Interviewer: Which surface of the target does this binder cover?

Designer: A helical face of an EscE/YscE/SsaE family type III secretion needle protein co-chaperone from Pseudomonadaceae, where nonpolar side chains lie among charged ones. All structures and binding effects here are computed, not measured.

Interviewer: The target sequence is MSTDEIRELLLDLQNLATQTEQAEQAILRKAQECLNQLPETPSSETERRLLRGVIYRAEAALGLKSQID

The starting 87-residue minibinder is SRREAARLKLEMARKIEEGDAPEEEILSLLDKAYEIMRKEVPEEDKELLKVAYRVLRRAIIEWKRGKGRTKEEVLYFLAVFFHIGLS

Modelled complex:
Amino acid sequence: MSTDEIRELLLDLQNLATQTEQAEQAILRKAQECLNQLPETPSSETERRLLRGVIYRAEAALGLKSQID
Amino acid sequence: SRREAARLKLEMARKIEEGDAPEEEILSLLDKAYEIMRKEVPEEDKELLKVAYRVLRRAIIEWKRGKGRTKEEVLYFLAVFFHIGLS
Repeated sequence: MSTDEIRELLLDLQNLATQTEQAEQAILRKAQECLNQLPETPSSETERRLLRGVIYRAEAALGLKSQID
Repeated sequence: SRREAARLKLEMARKIEEGDAPEEEILSLLDKAYEIMRKEVPEEDKELLKVAYRVLRRAIIEWKRGKGRTKEEVLYFLAVFFHIGLS
């Protein structure tokens, strides 16, 4: 593998890692917004359950959890 | 496989963005993607994937039937569903 090929691979891996973090942050932000806007009714319960699960998972992936109930 | 599920994501996104695909066609793609991903996700994600599937499926139906669900909401739930399933 040439030096140029190695350099291109390292740049691709860095861009992918940045895109992954940005995706998790976008999901977290939108899920929090949606959850705050949903009424606490039986009709929204499944969607609220999803959004809470998504928030928990995104926080874990971003390393934001130090203590979560 | 992961590649087939990723292909299904892109096909579904295109059909939802264009807005002219029949409800049944979009739901068939969703069901195929769910069958693939539910077998491959870690055990701790299987229940959340199932919840995401139910929410997305209902959102597609509501959107196509004019029940107040927007295309943008459907696309968000699509992104969530595949984010869980392809992670």

Which way does binding move with L48D and V51D together?

Designer: Sharply down, in the prediction. In binder helix 3, Leu48 rests on target Leu50 and Gly53, and Val51 on target Arg49 and Leu50. With two aspartates, no reliable pose emerges. Burying charge may be the cost, but this pair cannot show which edit matters. The start remains the running best, the base for each variant until one improves on it.

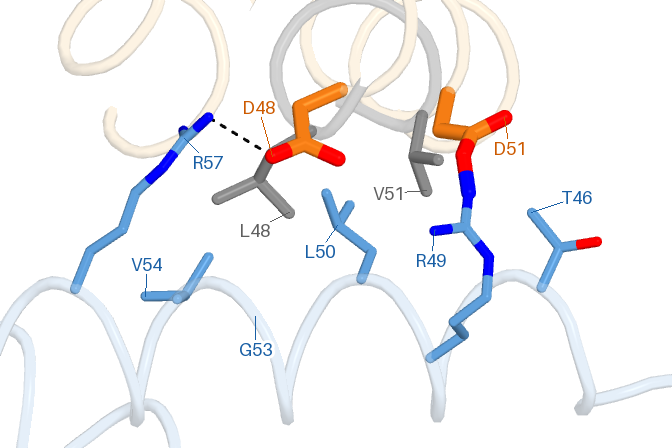
L48D and V51D near target Arg49, Leu50 and Gly53, with old side chains gray, new ones orange and target residues blue. Each close-up shows one of several predicted models, with close polar atoms joined by dashes; a bond that most other predictions lack is treated as absent in the text.

Interviewer: I only have budget for improvements. Does S87E qualify?

Designer: It doesn't; predicted binding goes down. Binder loop residue Ser87 hydrogen-bonds to target Arg57. Glutamate could in principle pair with arginine, but the complex becomes too uncertain to explain the loss.

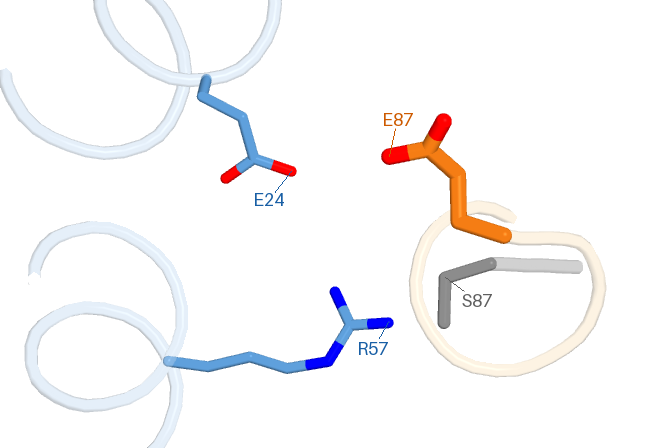
S87E beside target Glu24 and Arg57.

Interviewer: Does the variant with L48Y and H83Y bind more tightly than the running best?

Designer: No, it is modelled as binding far less tightly. His83, in binder helix 4, hydrogen-bonds to target Glu24 and touches Ile27. The variant has no dependable placement, and either tyrosine might be too bulky for its site.

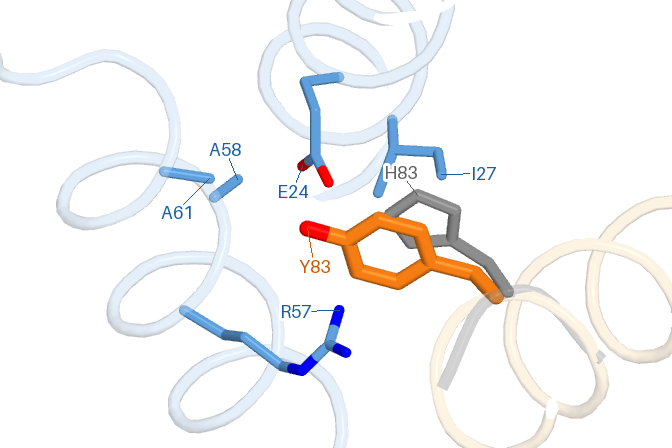
H83Y, overlaid on the earlier pose, near target Glu24, Ile27 and Arg57.

Interviewer: Does Y76F impair binding?

Designer: No, it improves predicted binding and is carried forward. Tyr76, in binder helix 4, lies against target Lys30 and hydrogen-bonds to the backbone of target Ala31. Phenylalanine gives up that bond, keeps the Lys30 contact and adds target Cys34 and Leu51. Without the hydroxyl, the ring seems to settle better into this nonpolar patch.

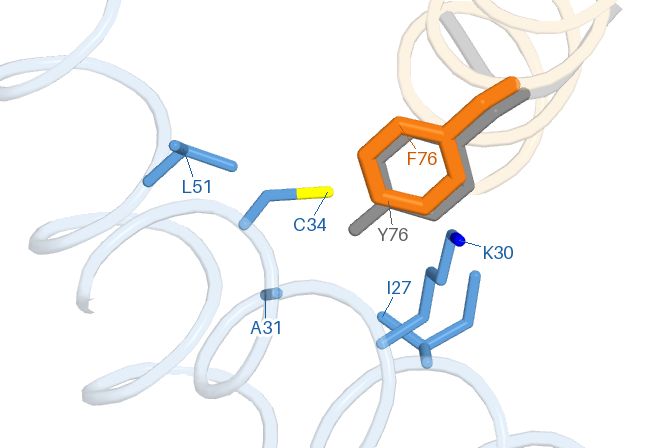
Y76F among target Lys30, Ala31, Cys34 and Leu51.

Interviewer: Could D45E with I84V boost binding?

Designer: No, a large reduction is expected. Position 45 in binder helix 3 keeps its salt bridge to target Arg57. In helix 4, binder Ile84 grazes target Leu50, Val54 and Arg57, while valine grazes only Arg57. Binder His83 gains a hydrogen bond to that arginine. Thinner nonpolar coverage may contribute, but the contacts hardly explain such a drop.

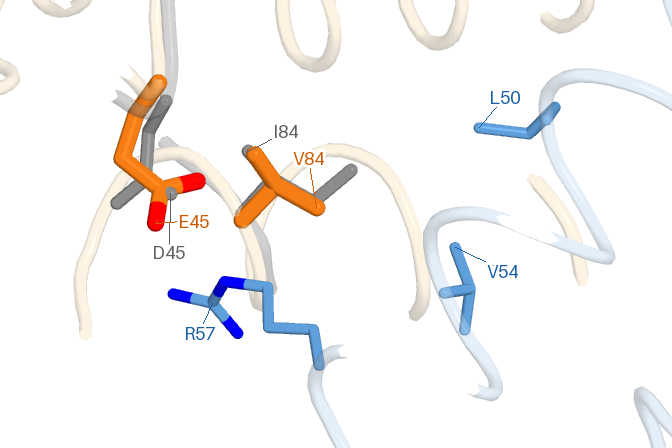
D45E and I84V with target Leu50, Val54 and Arg57.

Interviewer: What direction does binding take with V55D and S87A?

Designer: Computed binding deteriorates greatly. Val55, in binder helix 3, sits against target Thr46, Glu47 and Leu50. No clear pose remains. Aspartate may be repelled by that glutamate, and alanine lacks the hydroxyl of binder Ser87, so either edit could hurt.

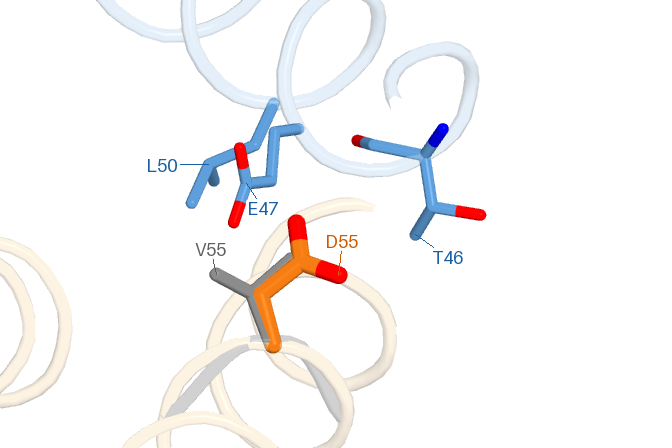
V55D, overlaid on the earlier pose, near target Thr46, Glu47 and Leu50.

Interviewer: Does L48D with R54L earn a place in my budget?

Designer: It doesn't; predicted binding falls steeply. Arg54, in binder helix 3, is close to target Arg49, so leucine should remove some repulsion. But the nonpolar contact of binder Leu48 goes too, and the variant finds no convincing position.

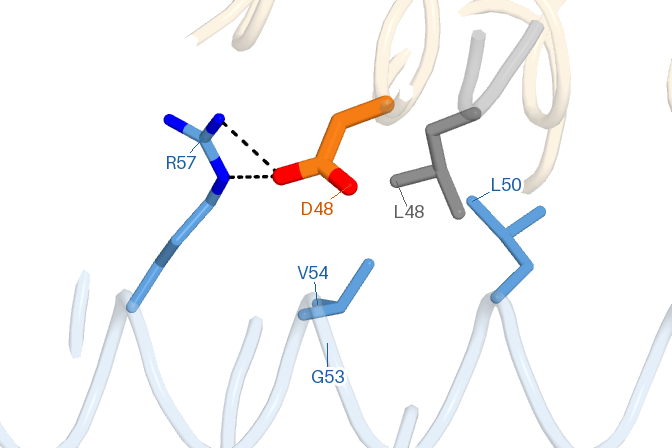
L48D facing target Leu50, Gly53, Val54 and Arg57.

Interviewer: Does R69L bind more tightly than the running best?

Designer: No, much less tightly, by prediction. Binder loop residue Arg69 forms a salt bridge with target Glu47. Leucine cannot, and the pose becomes uncertain, suggesting that this charge pair anchors the binder.

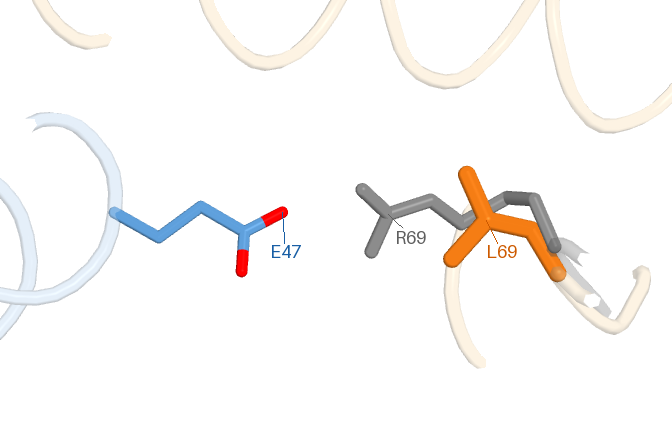
R69L, overlaid on the earlier pose, beside target Glu47.

Interviewer: Does V55E impair binding?

Designer: Yes, modelled binding is severely impaired. Binder Val55's packing gives way to an unresolved interface. As with aspartate, the likely trouble is a negative charge beside target Glu47 and nonpolar Leu50.

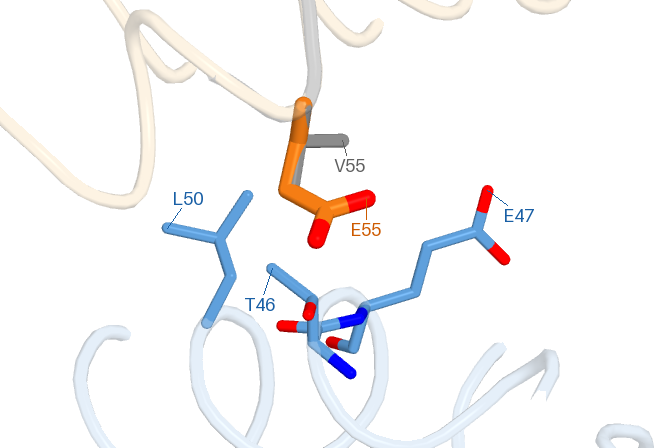
V55E, overlaid on the earlier pose, with target Thr46, Glu47 and Leu50.

Interviewer: Could L48Q strengthen binding?

Designer: No, it is expected to weaken it greatly. Binder Leu48 covers target Leu50 and Gly53, whereas glutamine yields no trustworthy pose. Even an uncharged polar group appears to suit this spot poorly.

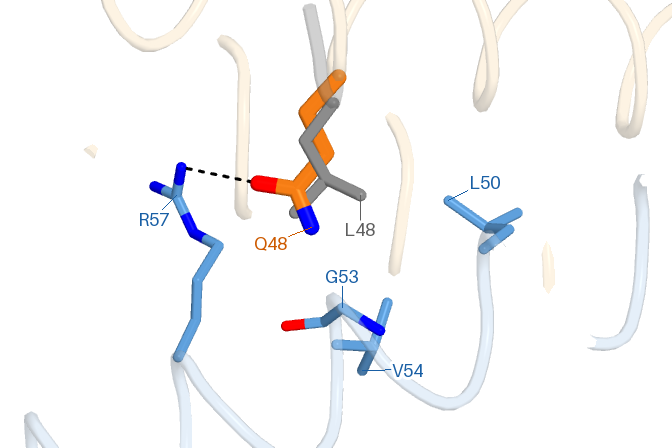
L48Q opposite target Leu50, Gly53, Val54 and Arg57.

Interviewer: Which way does binding go with L48D alone?

Designer: Far downward in the prediction, again without a settled pose. Replacing binder Leu48 with a short, charged side chain is damaging enough by itself, so the earlier pairs containing L48D say little about their other edits.

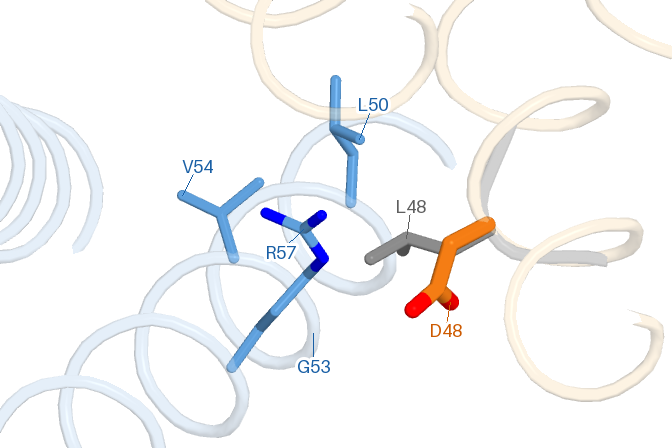
L48D, overlaid on the earlier pose, near target Leu50 and Gly53.

Interviewer: Does E47M with R54S qualify as an improvement?

Designer: It doesn't; computed binding goes down. The binder's own Glu47, in helix 3, forms a salt bridge with target Arg49, which methionine only brushes. Binder Ser54 removes a like charge but makes no lasting contact, while binder His83 gains packing against target Glu24. The lost bridge may outweigh these benefits, though neither edit is isolated.

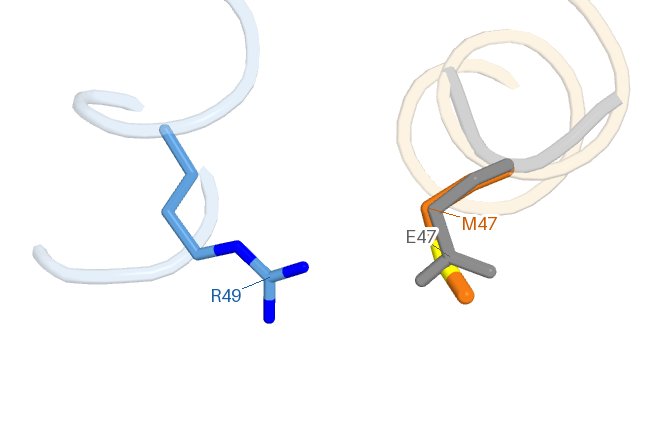
E47M next to target Arg49.

Interviewer: Does V55L give tighter binding than the running best?

Designer: No, far weaker binding is predicted. Binder Val55 fits against target Thr46, Glu47 and Leu50, but the leucine variant cannot be placed reliably. Both residues are nonpolar, so size and shape probably matter here too.

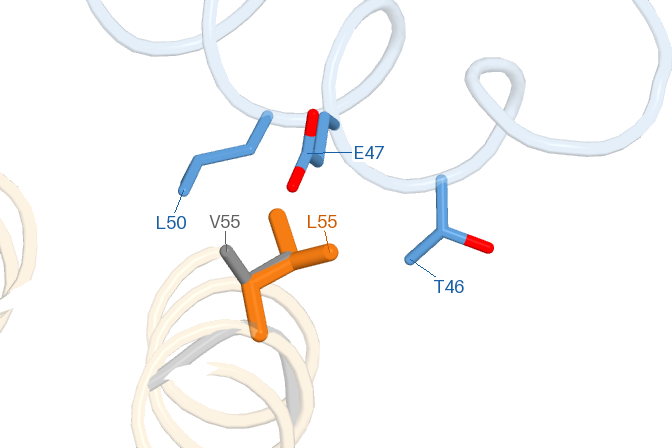
V55L, overlaid on the earlier pose, against target Thr46, Glu47 and Leu50.

Interviewer: Does F77Y harm binding?

Designer: No, modelled binding improves, and it joins Y76F in the running best. Phe77, in binder helix 4, presses against target Glu47 and Leu50. Tyrosine keeps both contacts and adds a hydrogen bond to that glutamate, which plausibly explains the gain.

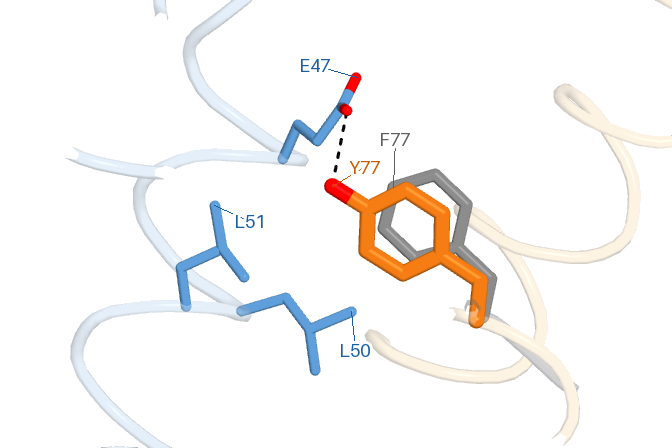
F77Y with target Glu47, Leu50 and Leu51.

Interviewer: Could R65N with I84F boost binding?

Designer: No, a large loss is predicted. Position 65, in binder helix 3, has no stable target contact before or after. Binder Phe84 meets target Val54 and Arg57 more fully than isoleucine does, and binder Tyr77 reaches target Leu51, but binder Ser87 loses its hydrogen bond to Arg57. The ring may disturb that arginine, though an indirect effect of R65N is also possible.

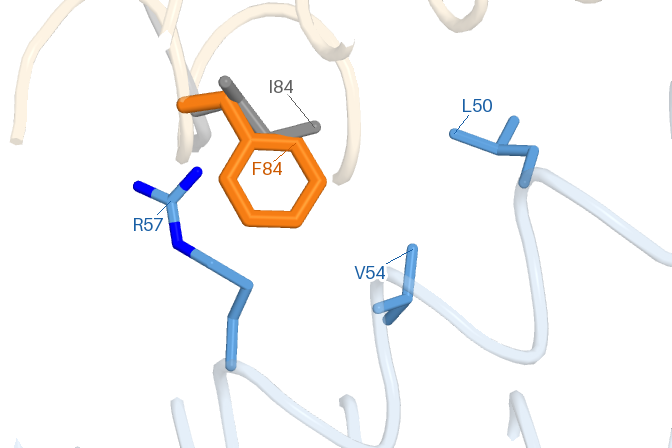
I84F near target Leu50, Val54 and Arg57.

Interviewer: In which direction do D45W and V51D move binding?

Designer: Upward; predicted binding improves, and both are kept. Binder Trp45 lies against target Arg57, replacing the aspartate's salt bridge. Binder Val51 contacts only target Leu50 going into this variant; Asp51 keeps that contact, adds target Thr46 and forms a salt bridge with target Arg49. Binder Glu47 loses its own bridge to Arg49, and binder Tyr77 gains target Leu51. Aromatic rings often suit arginine, and Asp51 has a countercharge, but neither edit can be credited alone.

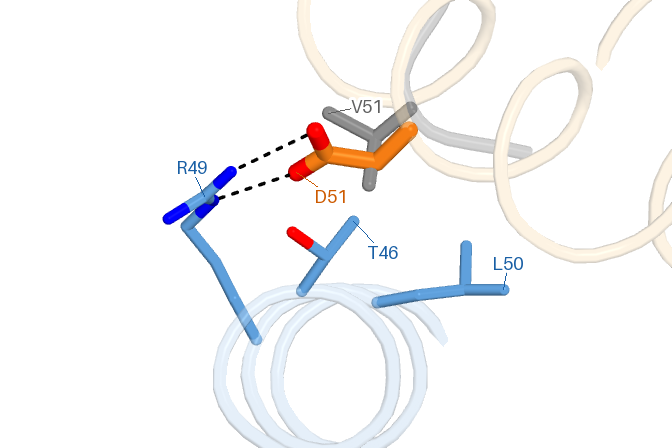
V51D among target Thr46, Arg49 and Leu50.

Interviewer: Which design is best overall?

Designer: The one carrying D45W, V51D, Y76F and F77Y, predicted to bind far better than the start, with a confidently modelled interface. Its sequence is SRREAARLKLEMARKIEEGDAPEEEILSLLDKAYEIMRKEVPEEWKELLKDAYRVLRRAIIEWKRGKGRTKEEVLFYLAVFFHIGLS

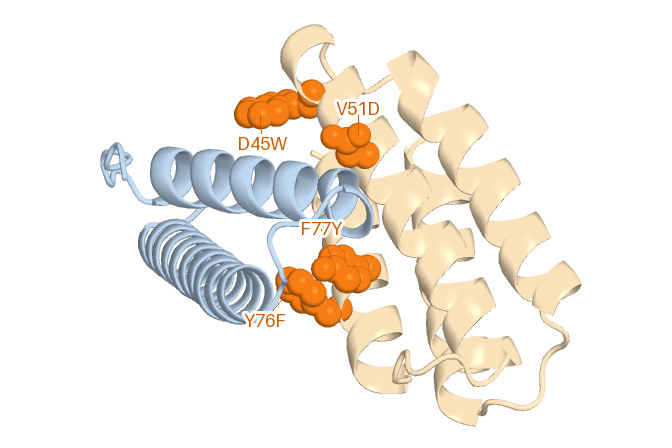
The whole final complex, with the target pale blue, the binder pale orange and side chains that differ from the start as orange spheres.

Interviewer: What does this target want from a binder?

Designer: The predictions favor a closely fitted nonpolar center over target Leu50, supplied by binder Leu48 and Val55. In binder helix 4, they prefer phenylalanine at 76, against target Lys30 and Cys34, but tyrosine at 77, where target Glu47 can accept a hydrogen bond.

Around that center, they favor binder Arg69 paired with target Glu47 and, as a combination, binder Trp45 on target Arg57 with binder Asp51 at target Arg49. The best design also keeps hydrogen bonds from binder His83 to target Glu24 and from binder Ser87 to target Arg57.

In the binder, they argue against aspartate or glutamine at 48, an acid or the larger leucine at 55, leucine at 69 and glutamate at 87.